# A nanobody against ribosomal protein uL18, mutation by mutation

The starting design is a 122-residue nanobody that sits with all three CDR loops against uL18, a protein of the bacterial large ribosomal subunit.

Target sequence: MGLYKKVNRNEKRLIRHKRIRKKVFGTAERPRLCVYKSLKYIYAQIIDDEKGHTLVAASSLEPEIKSRLTSTKSIEAAQYIGRVIAERAKEKGITKVVFDRGGYPYHGRVKALADAAREAGLEF

Starting design: EVQLVESGGGVVQPGGSLRLSCAASGFTYNKYYDYWYRQAAGIERELIASIDLGGSTSYVDSVKGRFTISRDNSENTMYLQMNSLRAEDTGLYYCARVVLDNGYTNESYEYWGQGTLVTVSS

The predicted pose of the binder on its target:
Amino acid sequence: MGLYKKVNRNEKRLIRHKRIRKKVFGTAERPRLCVYKSLKYIYAQIIDDEKGHTLVAASSLEPEIKSRLTSTKSIEAAQYIGRVIAERAKEKGITKVVFDRGGYPYHGRVKALADAAREAGLEF
Amino acid sequence: EVQLVESGGGVVQPGGSLRLSCAASGFTYNKYYDYWYRQAAGIERELIASIDLGGSTSYVDSVKGRFTISRDNSENTMYLQMNSLRAEDTGLYYCARVVLDNGYTNESYEYWGQGTLVTVSS
């Protein structure tokens, strides 16, 4: 029998995110860049909502990324993930996205990720 | 009910090989980050390998070139092929999966197996 553990979540964040999703929808031409934060890690995805497919992802949990970071949940980590997701996106021909802040306030790590992705060449 | 179940651990001599398996069941999402951790006695778990949604892999330096993470989505199973095993590879090996809900919630859910013991000794 395996050990099961769900990642902690914020119900108020989920309610806010549901409202955001009414206005933010990713397509193949302009997919959705979205952000998650867990207790230890930062995740970013670029999603084609028409097909329900994640096209690109990056996380501070990846060993090679983790090894370059002092913390996996810091502003610095968010900046690094923003650069990585943008680089991976461009390798797949994706340069335009719509940003989904994941029901989080647009500041701190979320803003740092978005700013870094934009600086690395993603348009949104 | 979701489960991850590891198998394939055992006792092996230095320089030997083992293949760990992690059977996944009950998952309804189709996009995962999958990982292997290991834990030696008295030490915190060390993340050693990951495979992302598109199949790209990442490894900690101590296992790079010796271990290979892979995934067979048709069998809902992930693997860790361990070659050129060393005494310091001894420990409990856990598989883990993070489900990234790419729908309306954008939740992430982390699941762990119970671990399988690998002992490398002469």
């Amino acid at each position: 029998m395996g050990l099961y553990k769900k990642v902690n979540r914020n119900e108020k964040r989920l309610i806010r995110h549901k409202r955001i999703r009414k206005k933010v929808f990713g397509t193949a031409e302009r997919p959705r860049l979205c952000v998650y934060k867990s207790l230890k890690y930062i995740y970013a995805q670029i999603i084609d909502d028409e097909k329900g497919h994640t096209l690109v992802a990056a996380s501070s949990l990846e060993p090679e990324i983790k090894s370059r970071l002092t913390s996996t949940k810091s502003i610095e980590a968010a900046q690094y993930i923003g650069r990585v997701i943008a680089e991976r996106a461009k390798e797949k021909g994706i340069t335009k996205v719509v940003f989904d802040r994941g029901g989080y306030p647009y500041h701190g790590r979320v803003k740092a990720l978005a700013d870094a992705a934009r600086e690395a060449g993603l348009e949104f | 009910e979701v489960q991850l179940v590891e198998s394939g651990g055992g006792v092996v001599q230095p320089g030997g090989s083992l293949r760990l398996s992690c059977a996944a069941s009950g998952f309804t999402y189709n996009k995962y980050y999958d990982y292997w951790y290991r834990q030696a006695a008295g030490i915190e778990r060390e993340l050693i390998a990951s495979i992302d949604l598109g199949g790209s892999t990442s490894y900690v330096d101590s296992v790079k070139g010796r271990f290979t993470i892979s995934r067979d989505n048709s069998e809902n199973t992930m693997y860790l092929q361990m070659n050129s095993l060393r005494a310091e590879d001894t420990g409990l090996y856990y598989c883990a999966r993070v489900v990234l809900d790419n729908g309306y919630t954008n939740e992430s859910y982390e699941y762990w197996g119970q671990g399988t013991l690998v002992t490398v000794s002469s």

Residues are numbered sequentially along each chain, without an antibody scheme. In CDR1, Tyr33 rests on the target's Tyr43, Ser59 and Glu62. CDR2 stretches from target Thr54 to Glu64, while CDR3 crosses the strands bearing target Tyr36 and Tyr43 and reaches the helix around His17.

All structures and binding outcomes here are computer predictions, with nothing measured in the lab. Each trial mutates the parent sequence, meaning the best design so far, and is compared with it.

## CDR2 and its neighboring loops

Trial 1 is S58R. Binder Ser58 lies against target Pro63 and Glu64 and hydrogen bonds to the Glu64 backbone. Should this variant bind worse than the parent sequence?

Prediction: Yes, far worse. No reliable pose emerges. Arginine might seem a good match for nearby glutamates, but it probably cannot fit where a short hydroxyl reaches the backbone.

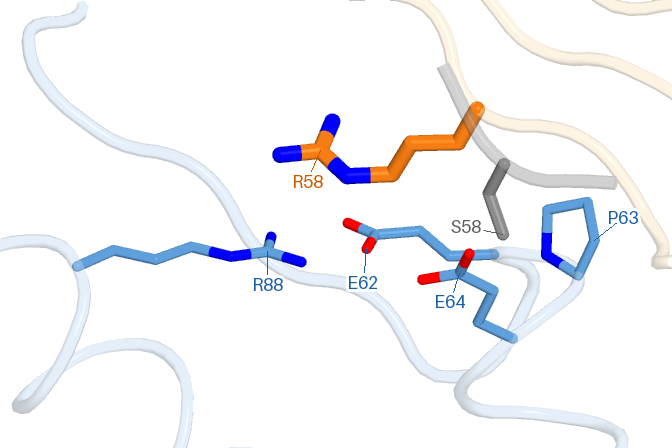
S58R beside target Glu62, Pro63, Glu64 and Arg88, with the old side chain gray, the new one orange and target residues blue. Dashes in these pictures mark polar contacts in a single prediction; the discussion ignores those that don't recur across predictions.

Trial 2 is S50T, at a CDR2 serine that only grazes target Glu62 and Pro63. Is it an improvement or a regression?

Prediction: A regression. The binder's placement becomes uncertain. Threonine adds just a methyl group, which suggests there is little spare room here.

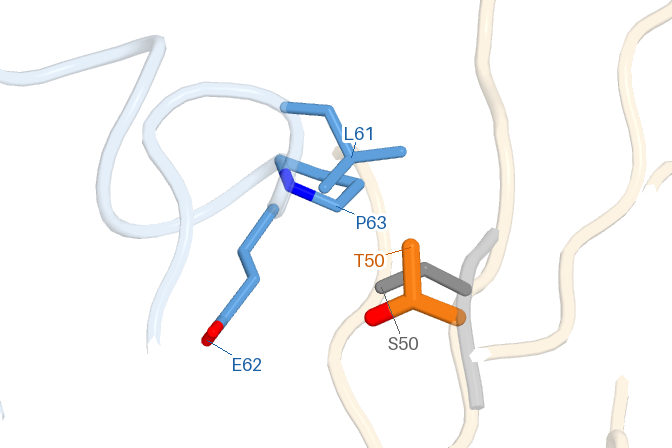
S50T next to target Leu61, Glu62 and Pro63.

Trial 3 changes Gly54 in CDR2, which has no consistent contact with the target. If we make G54V, do we lose predicted affinity?

Prediction: No, we gain it, and G54V joins the parent sequence. The valine settles against target Thr54, plausibly covering surface that glycine leaves bare. Elsewhere, binder Asn106 gains a hydrogen bond to target Tyr36 and binder Glu107 meets target Lys6, while binder Trp112 loses its backbone bond to target Leu3.

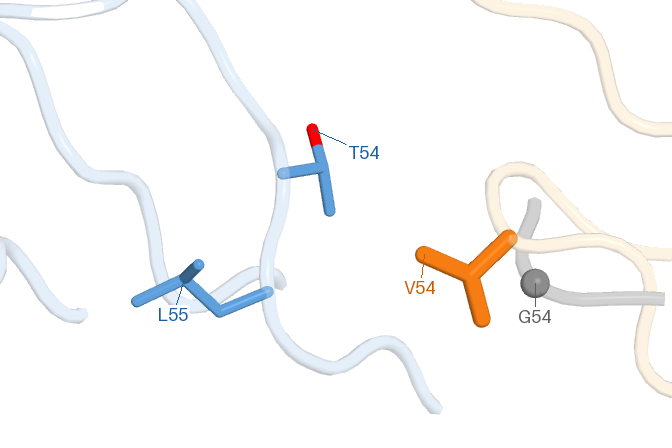
G54V beside target Thr54 and Leu55.

Trial 4 is S58F+Y104W. Binder Ser58 bonds to the backbone of target Glu64, and Tyr104 in CDR3 both touches and hydrogen bonds to target Lys18. Should the pair be considered a downgrade?

Prediction: Yes, a severe one, with no dependable pose. The mutations are not tested separately, though the result agrees with trial 1 in suggesting that position 58 cannot take bulk.

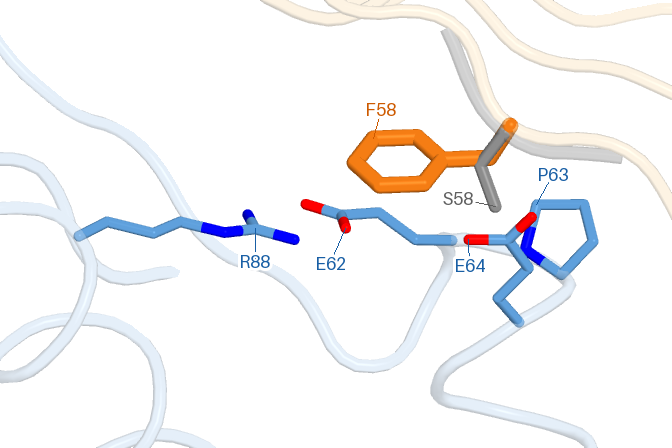
S58F, laid onto the parent's pose, near target Glu62, Pro63, Glu64 and Arg88.

Trial 5 is V99Y, at a CDR3 valine with no lasting target contact. Should we expect weaker binding?

Prediction: No, about the same, so Val99 stays. The tyrosine finds no regular partner either, which may explain the tolerance. Some contacts elsewhere slip without evident cost, including the hydrogen bond from binder Tyr33 to target Glu62.

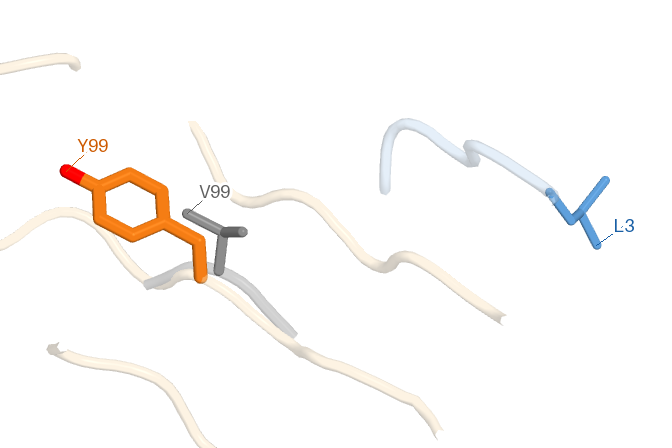
V99Y shown with target Leu3.

## The target surface from Gln45 to Glu64

Trial 6 is L53W. Leu53 in CDR2 nestles against Gln45, Thr54 and Ala57 on the target's strands. Is tryptophan a step forward or back?

Prediction: A long step back. The complex has no convincing arrangement, possibly because the large indole ring holds the loop away from the strands.

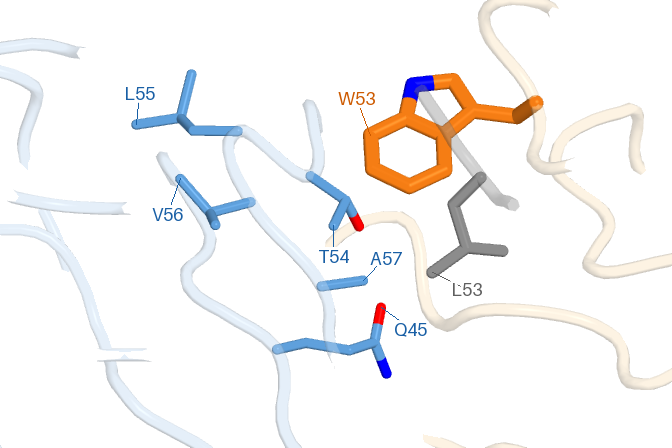
L53W among target Gln45, Thr54, Leu55, Val56 and Ala57.

Trial 7 replaces two binder side chains that hydrogen bond to the target's backbone: Lys31 in CDR1, at target Gly52, and Ser58, at target Glu64. Does K31S+S58Y cost predicted affinity?

Prediction: Yes, it falls sharply, and the pose is unresolved. K31S may contribute, but every variant with a large residue at 58 has fared badly, making crowding there a reasonable suspect.

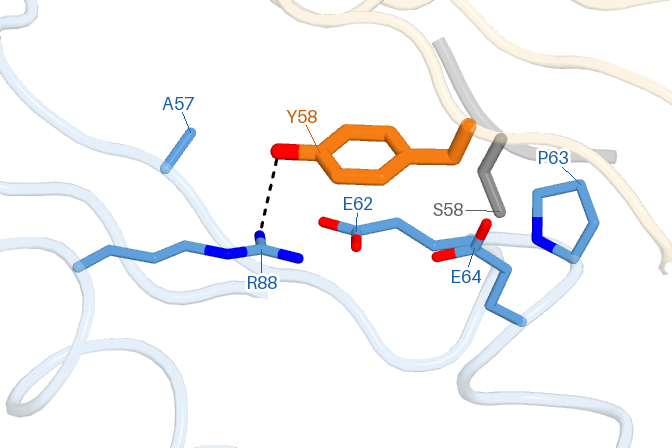
S58Y near target Ala57, Glu62, Pro63, Glu64 and Arg88.

Trial 8, L53P, returns to the binder leucine lying on target Gln45, Thr54 and Ala57. Is this a downgrade from the parent sequence?

Prediction: No, a large upgrade, and L53P is carried forward. Proline keeps the Thr54 and Ala57 contacts and gives up Gln45. Binder Tyr33 now reaches target Ala58, and the backbone of binder Tyr59 bonds to target Glu64, although CDR3 lets go of target Lys6. Proline is compact and restricts the backbone, so it may seat CDR2 more closely, where tryptophan would push it away.

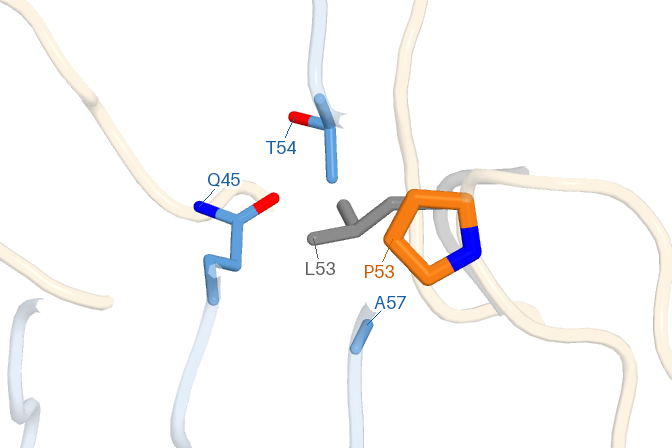
L53P against target Gln45, Thr54 and Ala57.

Trial 9 is S50Y+P53A. Binder Ser50 brushes target Leu61, Glu62 and Pro63, while binder Pro53 sits on target Thr54 and Ala57. Should this variant bind less well?

Prediction: Yes, far less well, with no trustworthy pose. Tyrosine may crowd a site where even threonine is unfavorable, and alanine gives up proline's rigidity. Either or both could be responsible.

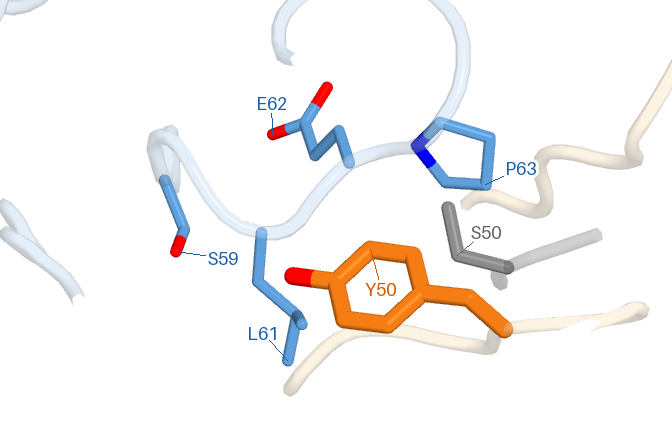
S50Y beside target Ser59, Leu61, Glu62 and Pro63.

## CDR3 and the flanking helices

Trial 10 is S56R+S108V. Ser56 in CDR2 has no stable partner, and Ser108 in CDR3 skims target Tyr36, Lys37, Ser38 and Tyr43. Is the combination an improvement or a regression?

Prediction: An improvement, and both mutations enter the parent sequence. Binder Val108 packs against target Tyr36 and Tyr43, whose rings suit a nonpolar neighbor. Binder Arg56 forms a salt bridge with target Glu91, while also lying against the like-charged target Arg88. The trial cannot divide the credit between them.

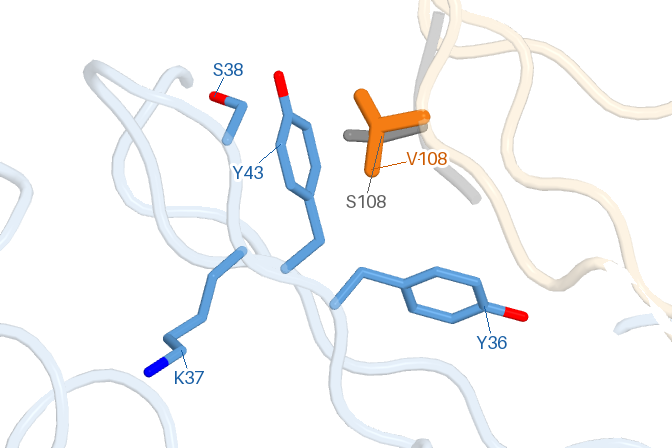
S108V facing target Tyr36, Lys37, Ser38 and Tyr43.

Trial 11 alters binder Tyr104, now resting on target Arg21, and binder Asn106, which contacts target His17 and Tyr36. If we make Y104Q+N106S, does modelled affinity drop?

Prediction: No, it is kept, and the parent sequence stands. The serine preserves both contacts and adds a hydrogen bond to His17, whereas the glutamine only grazes target His17, Lys18 and Arg21. The effects may be small, or they may cancel.

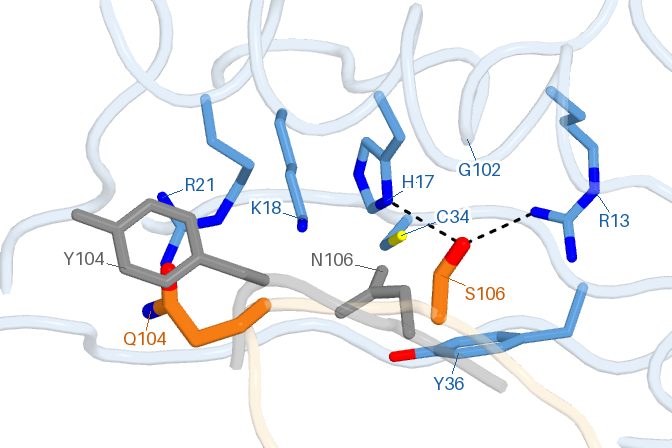
Y104Q+N106S with target residues including His17, Lys18, Arg21 and Tyr36.

Trial 12 is K31N+T105D. Binder Lys31 now leans on target His53 and Thr54, and binder Thr105 lightly touches target Arg13, Leu14 and His17. Does this count as a downgrade?

Prediction: No, essentially a lateral move, and neither mutation is retained. The asparagine hydrogen bonds to target Gln45 and Thr54, the aspartate just reaches Leu14, and binder Glu110 gains a bond to target Ser38. New hydrogen bonds may bring little because they replace bonds to water.

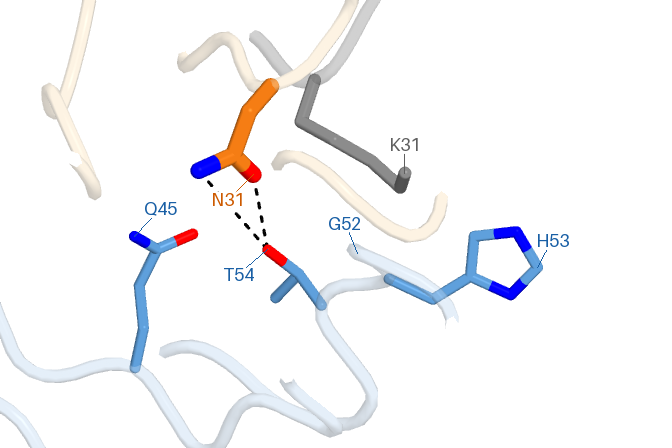
K31N near target Gln45, Gly52, His53 and Thr54.

Trial 13 is R56K, at the binder arginine that pairs with target Glu91 and touches target Arg88. Should the lysine variant bind worse?

Prediction: No, about the same, and Arg56 remains. Lysine stays against Arg88 but loses the salt bridge. That suggests the bridge matters little and hints, without proving it, that Val108 supplies the gain in trial 10.

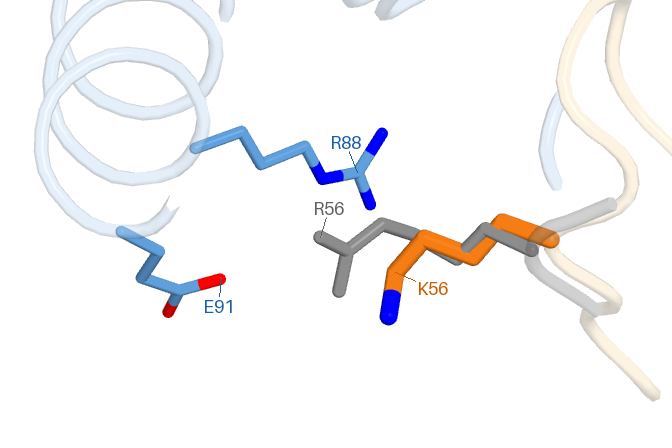
R56K beside target Arg88 and Glu91.

Trial 14 is Y104V+T105D. Binder Tyr104 rests on target Arg21, with binder Thr105 at the fringe of the same helix. Does expected binding improve or regress?

Prediction: Neither; it is on par, so the parent sequence is unchanged. The valine makes no persistent contact, and the aspartate brushes the target's Gly102 and Gly103. Binder Asp101 and Asn102 lose backbone bonds to target Tyr36 and Arg32, respectively, and Asn102 leaves target Ile47. The contacts do not explain why these losses are tolerated.

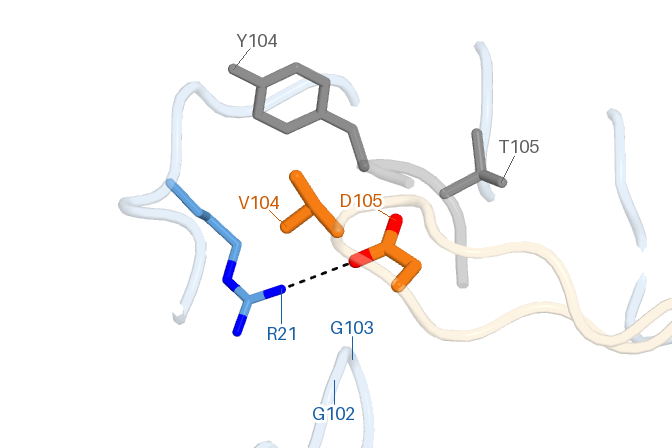
Y104V+T105D near target Arg21, Gly102 and Gly103, with the old binder laid onto the new pose.

## Around target Tyr36 and Tyr43

Trial 15 changes Leu100 in CDR3, which lies across target Tyr36, Tyr43 and Gln45. With L100F, do we lose predicted affinity?

Prediction: No, it holds level, and Leu100 stays. Phenylalanine touches the same residues, so either hydrophobic side chain seems to cover this patch adequately.

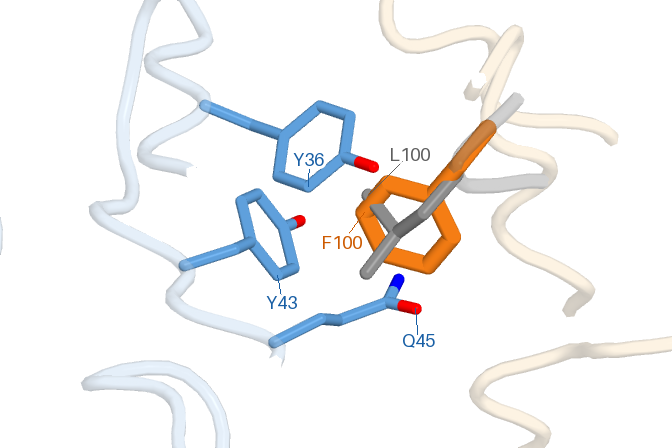
L100F against target Tyr36, Tyr43 and Gln45.

Trial 16 is Y33H+V108A. Binder Tyr33 contacts target Tyr43, Ala57, Ala58, Ser59, Leu61 and Glu62, hydrogen bonding to Glu62 and the backbones of Ala58 and Ser59. Binder Val108 sits on target Tyr36 and Tyr43. Is the variant a downgrade?

Prediction: Yes, a large one. Histidine retains only Tyr43, and alanine scarcely reaches Tyr36. Binder Asp101 and Gly103 also lose backbone bonds to target Tyr36 and Arg21, respectively. Both smaller side chains probably leave gaps, though their separate costs are unknown.

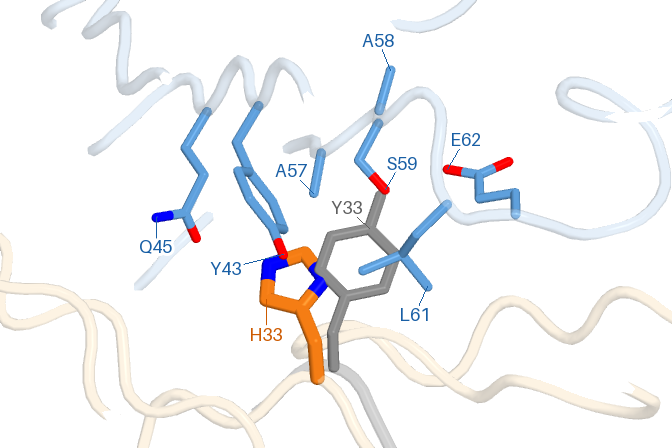
Y33H among target Tyr43, Gln45, Ala57, Ala58, Ser59, Leu61 and Glu62.

## The whole interface

The best design of the series carries L53P+G54V+S56R+S108V. It has a confidently modelled interface and is predicted to bind far better than the start.

Final sequence: EVQLVESGGGVVQPGGSLRLSCAASGFTYNKYYDYWYRQAAGIERELIASIDPVGRTSYVDSVKGRFTISRDNSENTMYLQMNSLRAEDTGLYYCARVVLDNGYTNEVYEYWGQGTLVTVSS

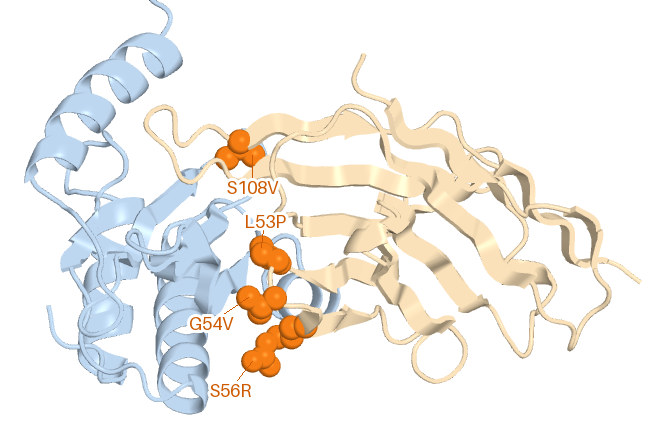
The final complex, with the target pale blue, the binder pale orange and side chains that differ from the start as orange spheres.

The predictions favor a binder that packs closely over uL18's strands. In CDR2, that means a compact, rigid proline at 53 and a valine at 54. Around the target's Tyr43, they favor keeping binder Tyr33 and Val108 together, with leucine or phenylalanine at 100. Binder position 56 accepts arginine or lysine, and positions 31, 99 and 104 to 106 tolerate some changes without benefit.

Facing the target's Leu61 to Glu64 stretch, the predictions favor small serines at binder positions 50 and 58. They argue against enlarging either one, placing tryptophan at 53, or shrinking 33 and 108 together.